Designing a minibinder for a bacterial DUF309 protein

A binder for this site has to suit two kinds of chemistry at once. The target, a bacterial DUF309 domain-containing protein, presents a mostly helical surface where aromatic and aliphatic side chains lie among glutamates, lysines and other polar residues. Nonpolar groups benefit from being covered, while charged groups are costly to take out of water unless they find a partner. All structures and outcomes here come from computation, and none from measurement.

The target sequence is: MRLLLVNEKENISRLFHAGLGHYHSKNFFDAHEVWEELWSEYYLADRKFIQGLIQLSVSFVHLENGNVKGAKSLLKKCREKFESFSGIQRGINMKVLLESIEQVHTAYEAEDFPNDFDWDLVPVLE

The starting design, a 64-residue minibinder, is: MTPAERFAERAAEVLEELKENGASEDELAYALYLLNQEVKETMEGEDFREAKRLLRDIFWFFFT

Modelled complex:
């Protein structure tokens, strides 16, 4: 029993950090794939937080695919999920994350969007 | 239909019925998580792999 829980914690950590690696490389489709595996395979007390990370990544996948409505919809959904959290979640500063998402939202609502979207606005997950 | 296809069809029907009955996105997500656990408990081999793939398609449809 205890050994199984230790292996589960190690697998959760491995998948979470693999997703961060993909996300930081701007491989958003791969980030969502790995975090969806984490989401589907394990009990997570913070399931809503992981789902928020998936939706944030998928917002950028939609943008890359030219799906402007999908990009906007998923950004709104992930923001709603992250608003349930505060402080540091899995090593991520939630205040900084939400501020970064607001900057993305402002860019998504700009008159020239999606033209010349500044990919440096992608929130840094730290 | 394969066992995975029958399961996925039922899973999609369960989620759609929950949605029609006013389930929140959180409730739909938890239901899909439980459906994933059912695959893990009841399937193996190629049926397991196929069912997991089909549930990923369902995730995409309902949540992205």
């Amino acid at each position: 029993m205890r050994l199984l829980l230790v292996n589960e914690k190690e697998n959760i950590s491995r998948l979470f950090h693999a997703g961060l690696g993909h996300y930081h490389s701007k491989n958003f489709f791969d980030a969502h794939e790995v975090w969806e595996e984490l989401w589907s395979e394990y009990y997570l007390a913070d399931r809503k937080f992981i789902q928020g990370l998936i939706q944030l990544s998928v917002s950028f996948v939609h943008l890359e695919n030219g799906n402007v409505k999908g990009a906007k919809s998923l950004l709104k959904k992930c923001r709603e999920k992250f608003e349930s959290f505060s402080g540091i979640q899995r090593g991520i500063n939630m205040k900084v994350l939400l501020e970064s998402i607001e900057q993305v939202h402002t860019a998504y609502e700009a008159e020239d969007f999606p033209n010349d979207f500044d990919w440096d606005l992608v929130p840094v997950l730290e | 239909m394969t066992p995975a296809e029958r399961f996925a069809e039922r899973a999609a029907e369960v989620l759609e019925e929950l949605k029609e009955n006013g389930a929140s996105e959180d409730e739909l997500a938890y239901a899909l998580y439980l459906l994933n656990q059912e695959v893990k408990e009841t399937m193996e081999g190629e049926d397991f792999r196929e069912a997991k793939r089909l549930l990923r398609d369902i995730f995409w449809f309902f949540f992205t």

The binder meets the target through its second and third helices and its C-terminal end. Each step makes one or two substitutions in the running best and is compared with it.

Step 1 combines K52E and F63K, and the result is expected to be a much weaker binder. Lys52 in the binder's third helix forms a salt bridge with target Glu41, while binder Phe63 only grazes target Gln51, Gln55 and Leu74. The variant has no reliably modelled binding position, so its contacts are unknown. Placing an acid opposite an acid could be harmful, as could exchanging a ring for a charge, but the two effects cannot be separated. Neither substitution is kept.

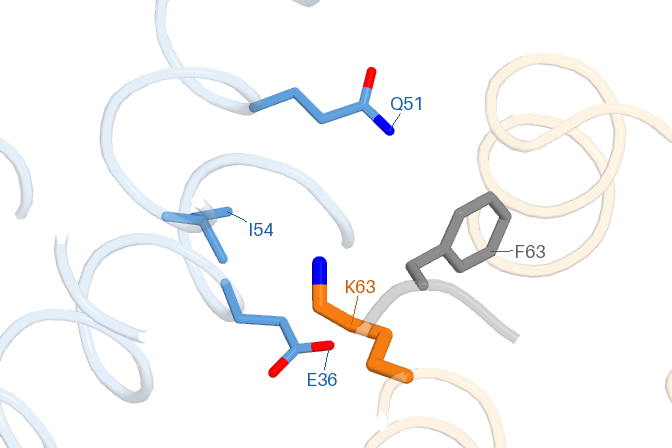
The F63K substitution with target Glu36, Gln51 and Ile54, showing the old side chain in gray, the new one in orange and the target's residues in blue. These views use one predicted model apiece and draw its polar contacts as dashes; some don't hold up in repeat predictions, and the text doesn't count them.

Step 2, Y33F in the second helix, is predicted to strengthen binding. The binder's tyrosine rests against target Tyr42, Tyr43 and Arg47 and hydrogen bonds to the Tyr43 backbone. Phenylalanine gives up that bond, keeps the packing and also touches target Ser40. The ring therefore seems to matter more than the hydroxyl, perhaps because a flat surface suits both the neighboring tyrosines and the arginine. Phe33 enters the running best.

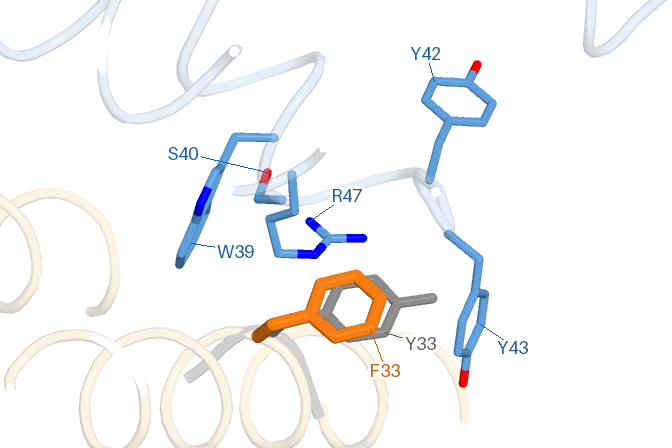
Y33F with target Trp39, Ser40, Tyr42, Tyr43 and Arg47.

In step 3, F33Y and K40R together are predicted to weaken binding greatly. The restored tyrosine touches the same target residues as the phenylalanine. Binder Arg40, also in the second helix, preserves the lysine's hydrogen bond to the backbone of target Glu41 and adds a salt bridge to its side chain, while binder Ala29 settles against target Trp39. These contacts do not explain the decline, and both substitutions are discarded.

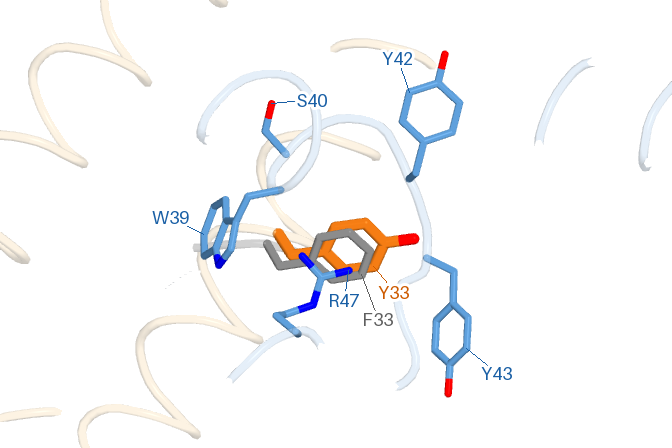
F33Y with target Trp39, Ser40, Tyr42, Tyr43 and Arg47.

Step 4 pairs A29F with L32I in the second helix, giving what is expected to be a far weaker binder. Binder Ala29 hardly reaches target Trp39 and Gln51, whereas Phe29 lies against both, and Ile32 still meets Trp39 as the leucine does. Elsewhere, binder Trp60 gains contact with target Val61, but binder Lys40 loses its bond to target Glu41, and binder Arg56 loses its polar links to target Glu33 and Glu36. Such scattered changes suggest that the binder has shifted. The pair is dropped.

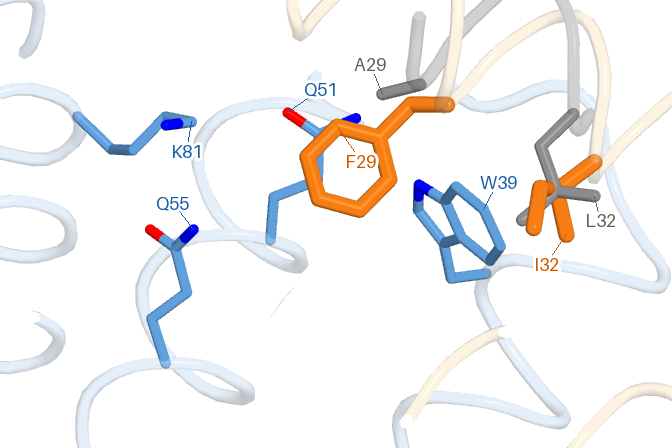
A29F and L32I with target Trp39, Gln51, Gln55 and Lys81.

With L32M and F59H, step 5 is predicted to weaken binding severely. Binder Leu32 and Phe59 converge on target Trp39 from the second and third helices, and Phe59 also contacts target Glu36 and Ile54. No dependable complex emerges for the variant. A flexible methionine and a smaller, polar ring may cover this surface poorly, though either could be responsible. The running best is unchanged.

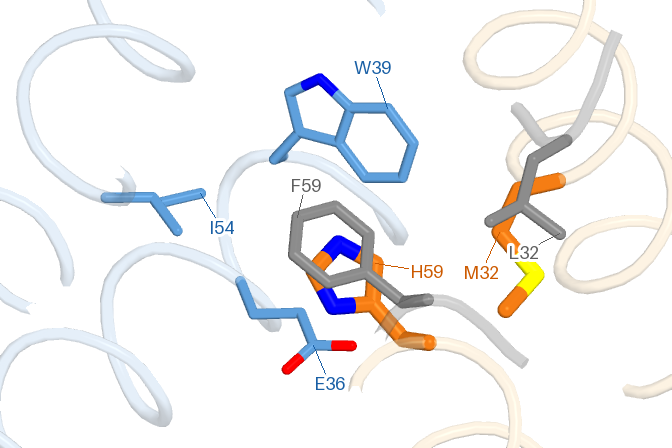
F59H and L32M with target Glu36, Trp39 and Ile54.

Step 6 makes F33Q, and the predicted binding is much weaker. The binder's glutamine touches and hydrogen bonds to target Arg47 but abandons Ser40, Tyr42 and Tyr43. Binder Gln37 and Lys40 lose their bonds to the target backbone, and binder Arg56 loses its salt bridge with target Glu36. A narrow amide appears to be a poor replacement for a broad ring, so Phe33 stays.

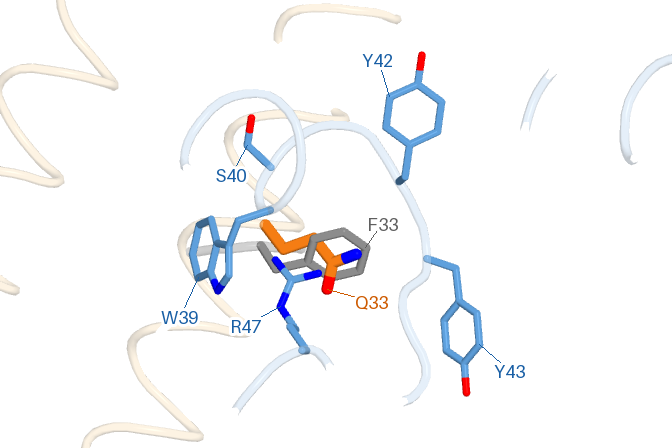
F33Q with target Trp39, Ser40, Tyr42, Tyr43 and Arg47.

F59M, in step 7, is expected to produce a far weaker binder. The phenylalanine spans target Glu36, Trp39 and Ile54, and with methionine the binder cannot be placed with confidence. Since methionine is also hydrophobic, the position probably needs the shape and rigidity of a ring as well as nonpolar character. The binder retains Phe59.

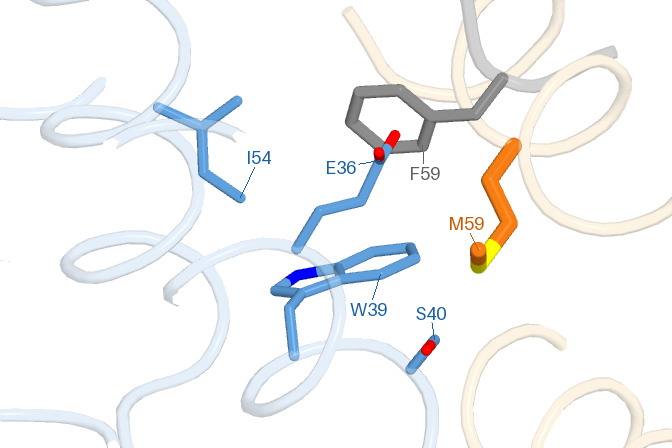
F59M with target Glu36, Trp39, Ser40 and Ile54.

Step 8 tests L32I alone, which is predicted to weaken binding sharply. Leucine contacts target Trp39, but the isoleucine variant yields no trustworthy arrangement. The two residues are isomers, yet isoleucine branches next to the backbone, which may spoil the fit and is less favorable in a helix. This substitution could account for the decline in step 4, so A29F remains unjudged. Leu32 stays.

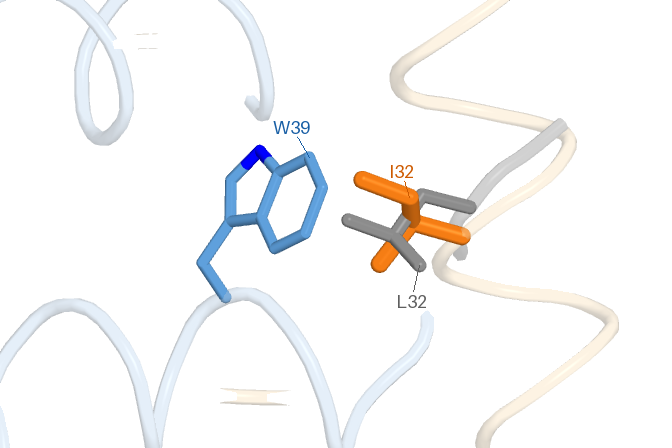
L32I with target Trp39.

Step 9 introduces N36F in the second helix and is expected to give a stronger binder. The asparagine touches only target Ser40, while phenylalanine reaches Trp39 as well. Binder Phe33 now also meets that tryptophan, and binder Lys52 and Arg56 form salt bridges with target Glu37. The likely benefit is fuller burial of the tryptophan's large nonpolar face. Phe36 is carried forward.

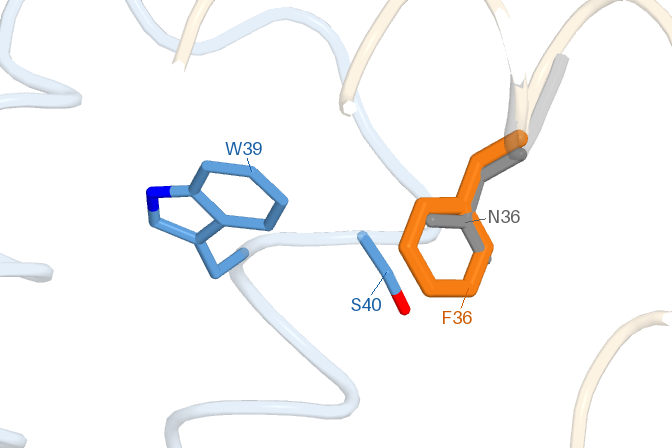
N36F with target Trp39 and Ser40.

For F7L, step 10, predicted binding is essentially unchanged. Position 7 lies in the binder's first helix, and neither side chain makes lasting contact with the target, which probably explains the tolerance. The running best keeps Phe7.

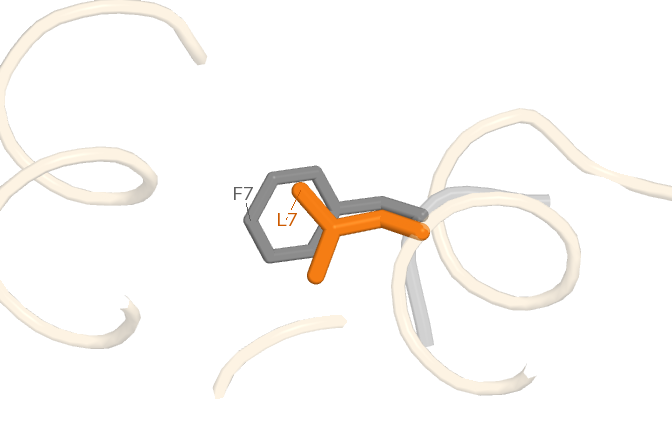
F7L, with no target residue near enough to be drawn.

Step 11 makes F33Q with Phe36 now present, and this is predicted to weaken binding greatly. Glutamine touches target Trp39 and hydrogen bonds to Arg47, but the ring's packing with Ser40, Tyr42 and Tyr43 disappears. Binder Gln37 loses its bond to target Ser40, and the salt bridges to target Glu37 go too. The neighboring ring apparently cannot cover for Phe33, which is retained.

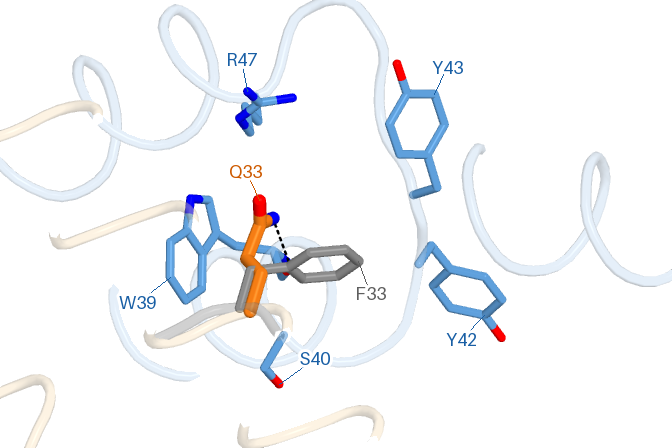
F33Q with target Trp39, Ser40, Tyr42, Tyr43 and Arg47.

Step 12 brings together Y30D and T64L, a combination predicted to strengthen binding. Position 30, in the second helix, has no persistent target contact before or after. At the binder's C-terminus, threonine touches only target Val58, whereas leucine lies across Ile54, Gln55 and Val58, and its backbone hydrogen bonds to target His62. A longer aliphatic side chain plausibly suits this patch, although the gain belongs to the pair because neither change is tested alone. Both join the running best.

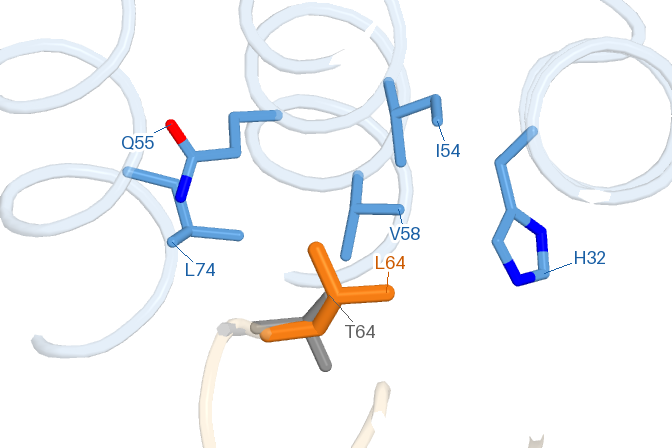
T64L with target His32, Ile54, Gln55, Val58 and Leu74.

In step 13, F36L plus F59L is expected to make a much weaker binder. Binder Leu36 still contacts target Trp39 and Ser40. Binder Leu59 keeps target Glu36 and Trp39 but no longer reaches Ile54, and binder Glu25 gains a salt bridge with target Lys77. Smaller side chains probably cover the nonpolar surface less well, though their separate shares are unknown. Both phenylalanines remain.

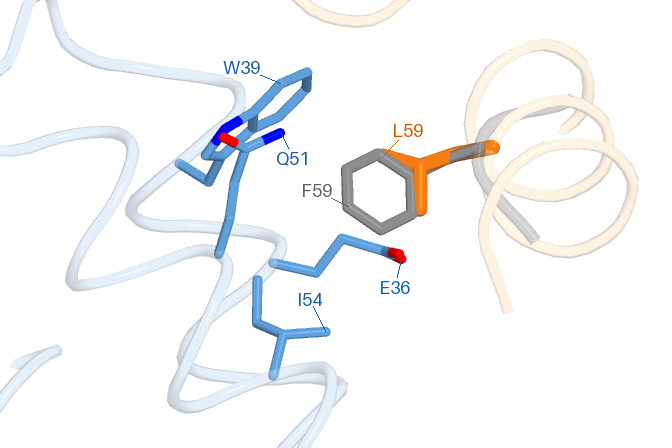
F59L with target Glu36, Trp39, Gln51 and Ile54.

Step 14 is L64Y, predicted to weaken binding by a wide margin. Tyrosine preserves the leucine's contacts and extends to target Leu74, and binder Glu25 pairs with target Lys77. However, binder Phe59 loses target Ile54, and the backbone of binder Phe63 loses its hydrogen bond to target Gln55. The bulkier residue seems to gain its reach by displacing its neighbors, and Leu64 is kept.

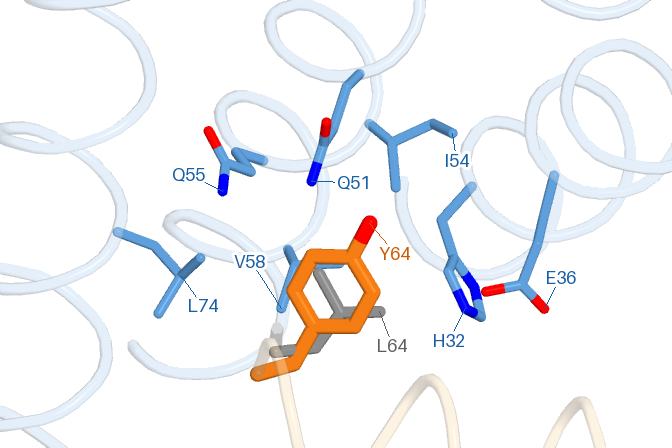
L64Y with target His32, Glu36, Gln51, Ile54, Gln55, Val58 and Leu74.

With D26Y, step 15 is expected to bind about as well as the running best. Asp26, in the binder's second helix, forms a salt bridge with target Lys48. Tyrosine instead leans against target Lys48 and Lys81, and binder Glu25 gains a hydrogen bond to target Gln51. Lysine offers both a charged tip and a hydrocarbon stem, so the two interactions may be of similar value. Asp26 stays.

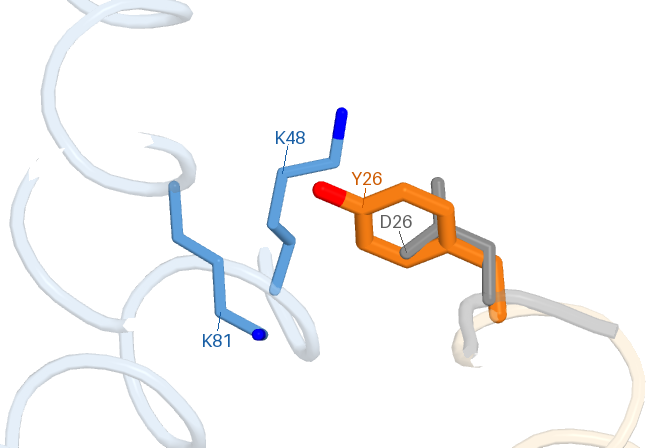
D26Y with target Lys48 and Lys81.

Step 16 makes F33Q in the design carrying Asp30 and Leu64, and it is predicted to weaken binding. Glutamine touches target Trp39 and Tyr43 and hydrogen bonds to the Trp39 backbone, but gives up Ser40, Tyr42 and Arg47. Binder Asp30 forms a salt bridge with that arginine, which may be why the loss is milder than in steps 6 and 11. Phe33 is retained.

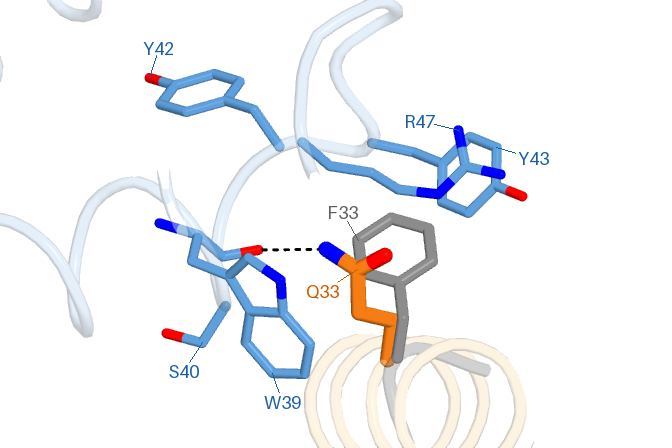
F33Q with target Trp39, Ser40, Tyr42, Tyr43 and Arg47.

Step 17 combines E17S and F33Y, leaving predicted binding about the same. Position 17, in the first helix, makes no regular target contact with either residue. Tyr33 in the binder lies against target Trp39, Tyr42 and Arg47, hydrogen bonds to the Tyr43 backbone and loses Ser40. Phenylalanine's advantage over tyrosine thus seems to depend on the surrounding sequence. Neither substitution is adopted.

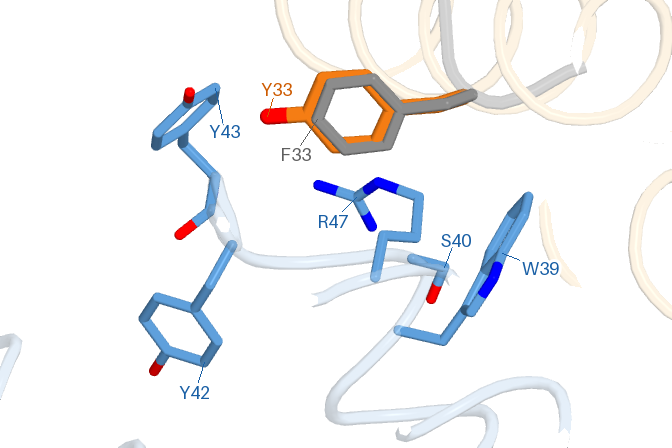
F33Y with target Trp39, Ser40, Tyr42, Tyr43 and Arg47.

The best design overall is the one from step 12, carrying Y30D, Y33F, N36F and T64L. It is expected to be a far stronger binder than the starting design, and its interface is predicted with confidence.

Its sequence is: MTPAERFAERAAEVLEELKENGASEDELADALFLLFQEVKETMEGEDFREAKRLLRDIFWFFFL

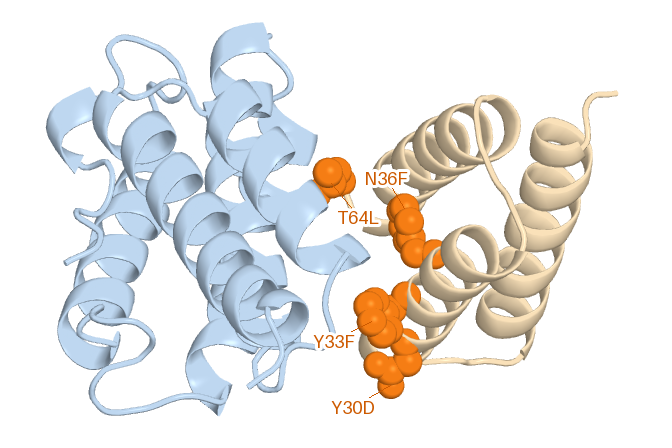
The whole final complex, with the target in pale blue, the binder in pale orange and the side chains that differ from the start as orange spheres.

The predictions favor a binder that surrounds target Trp39 with well-fitted nonpolar side chains: leucine at binder position 32 and phenylalanine at 33, 36 and 59. Position 33 needs a ring to span target Tyr42, Tyr43 and Arg47, with tyrosine acceptable in some settings, and Phe59 links the tryptophan to target Ile54. At binder position 64 they favor a medium-sized aliphatic residue against target Ile54 and Val58.

Around this core, the favored design matches charges, with binder Glu25 and Asp26 facing target lysines and binder Lys40, Lys52 and Arg56 facing target glutamates, although position 26 also accepts tyrosine. The predictions argue against glutamine at binder position 33, isoleucine at 32, methionine at 59 and tyrosine at 64, and they counsel caution about reversing the charge at 52. An added contact is favored only when the rest of the interface still fits.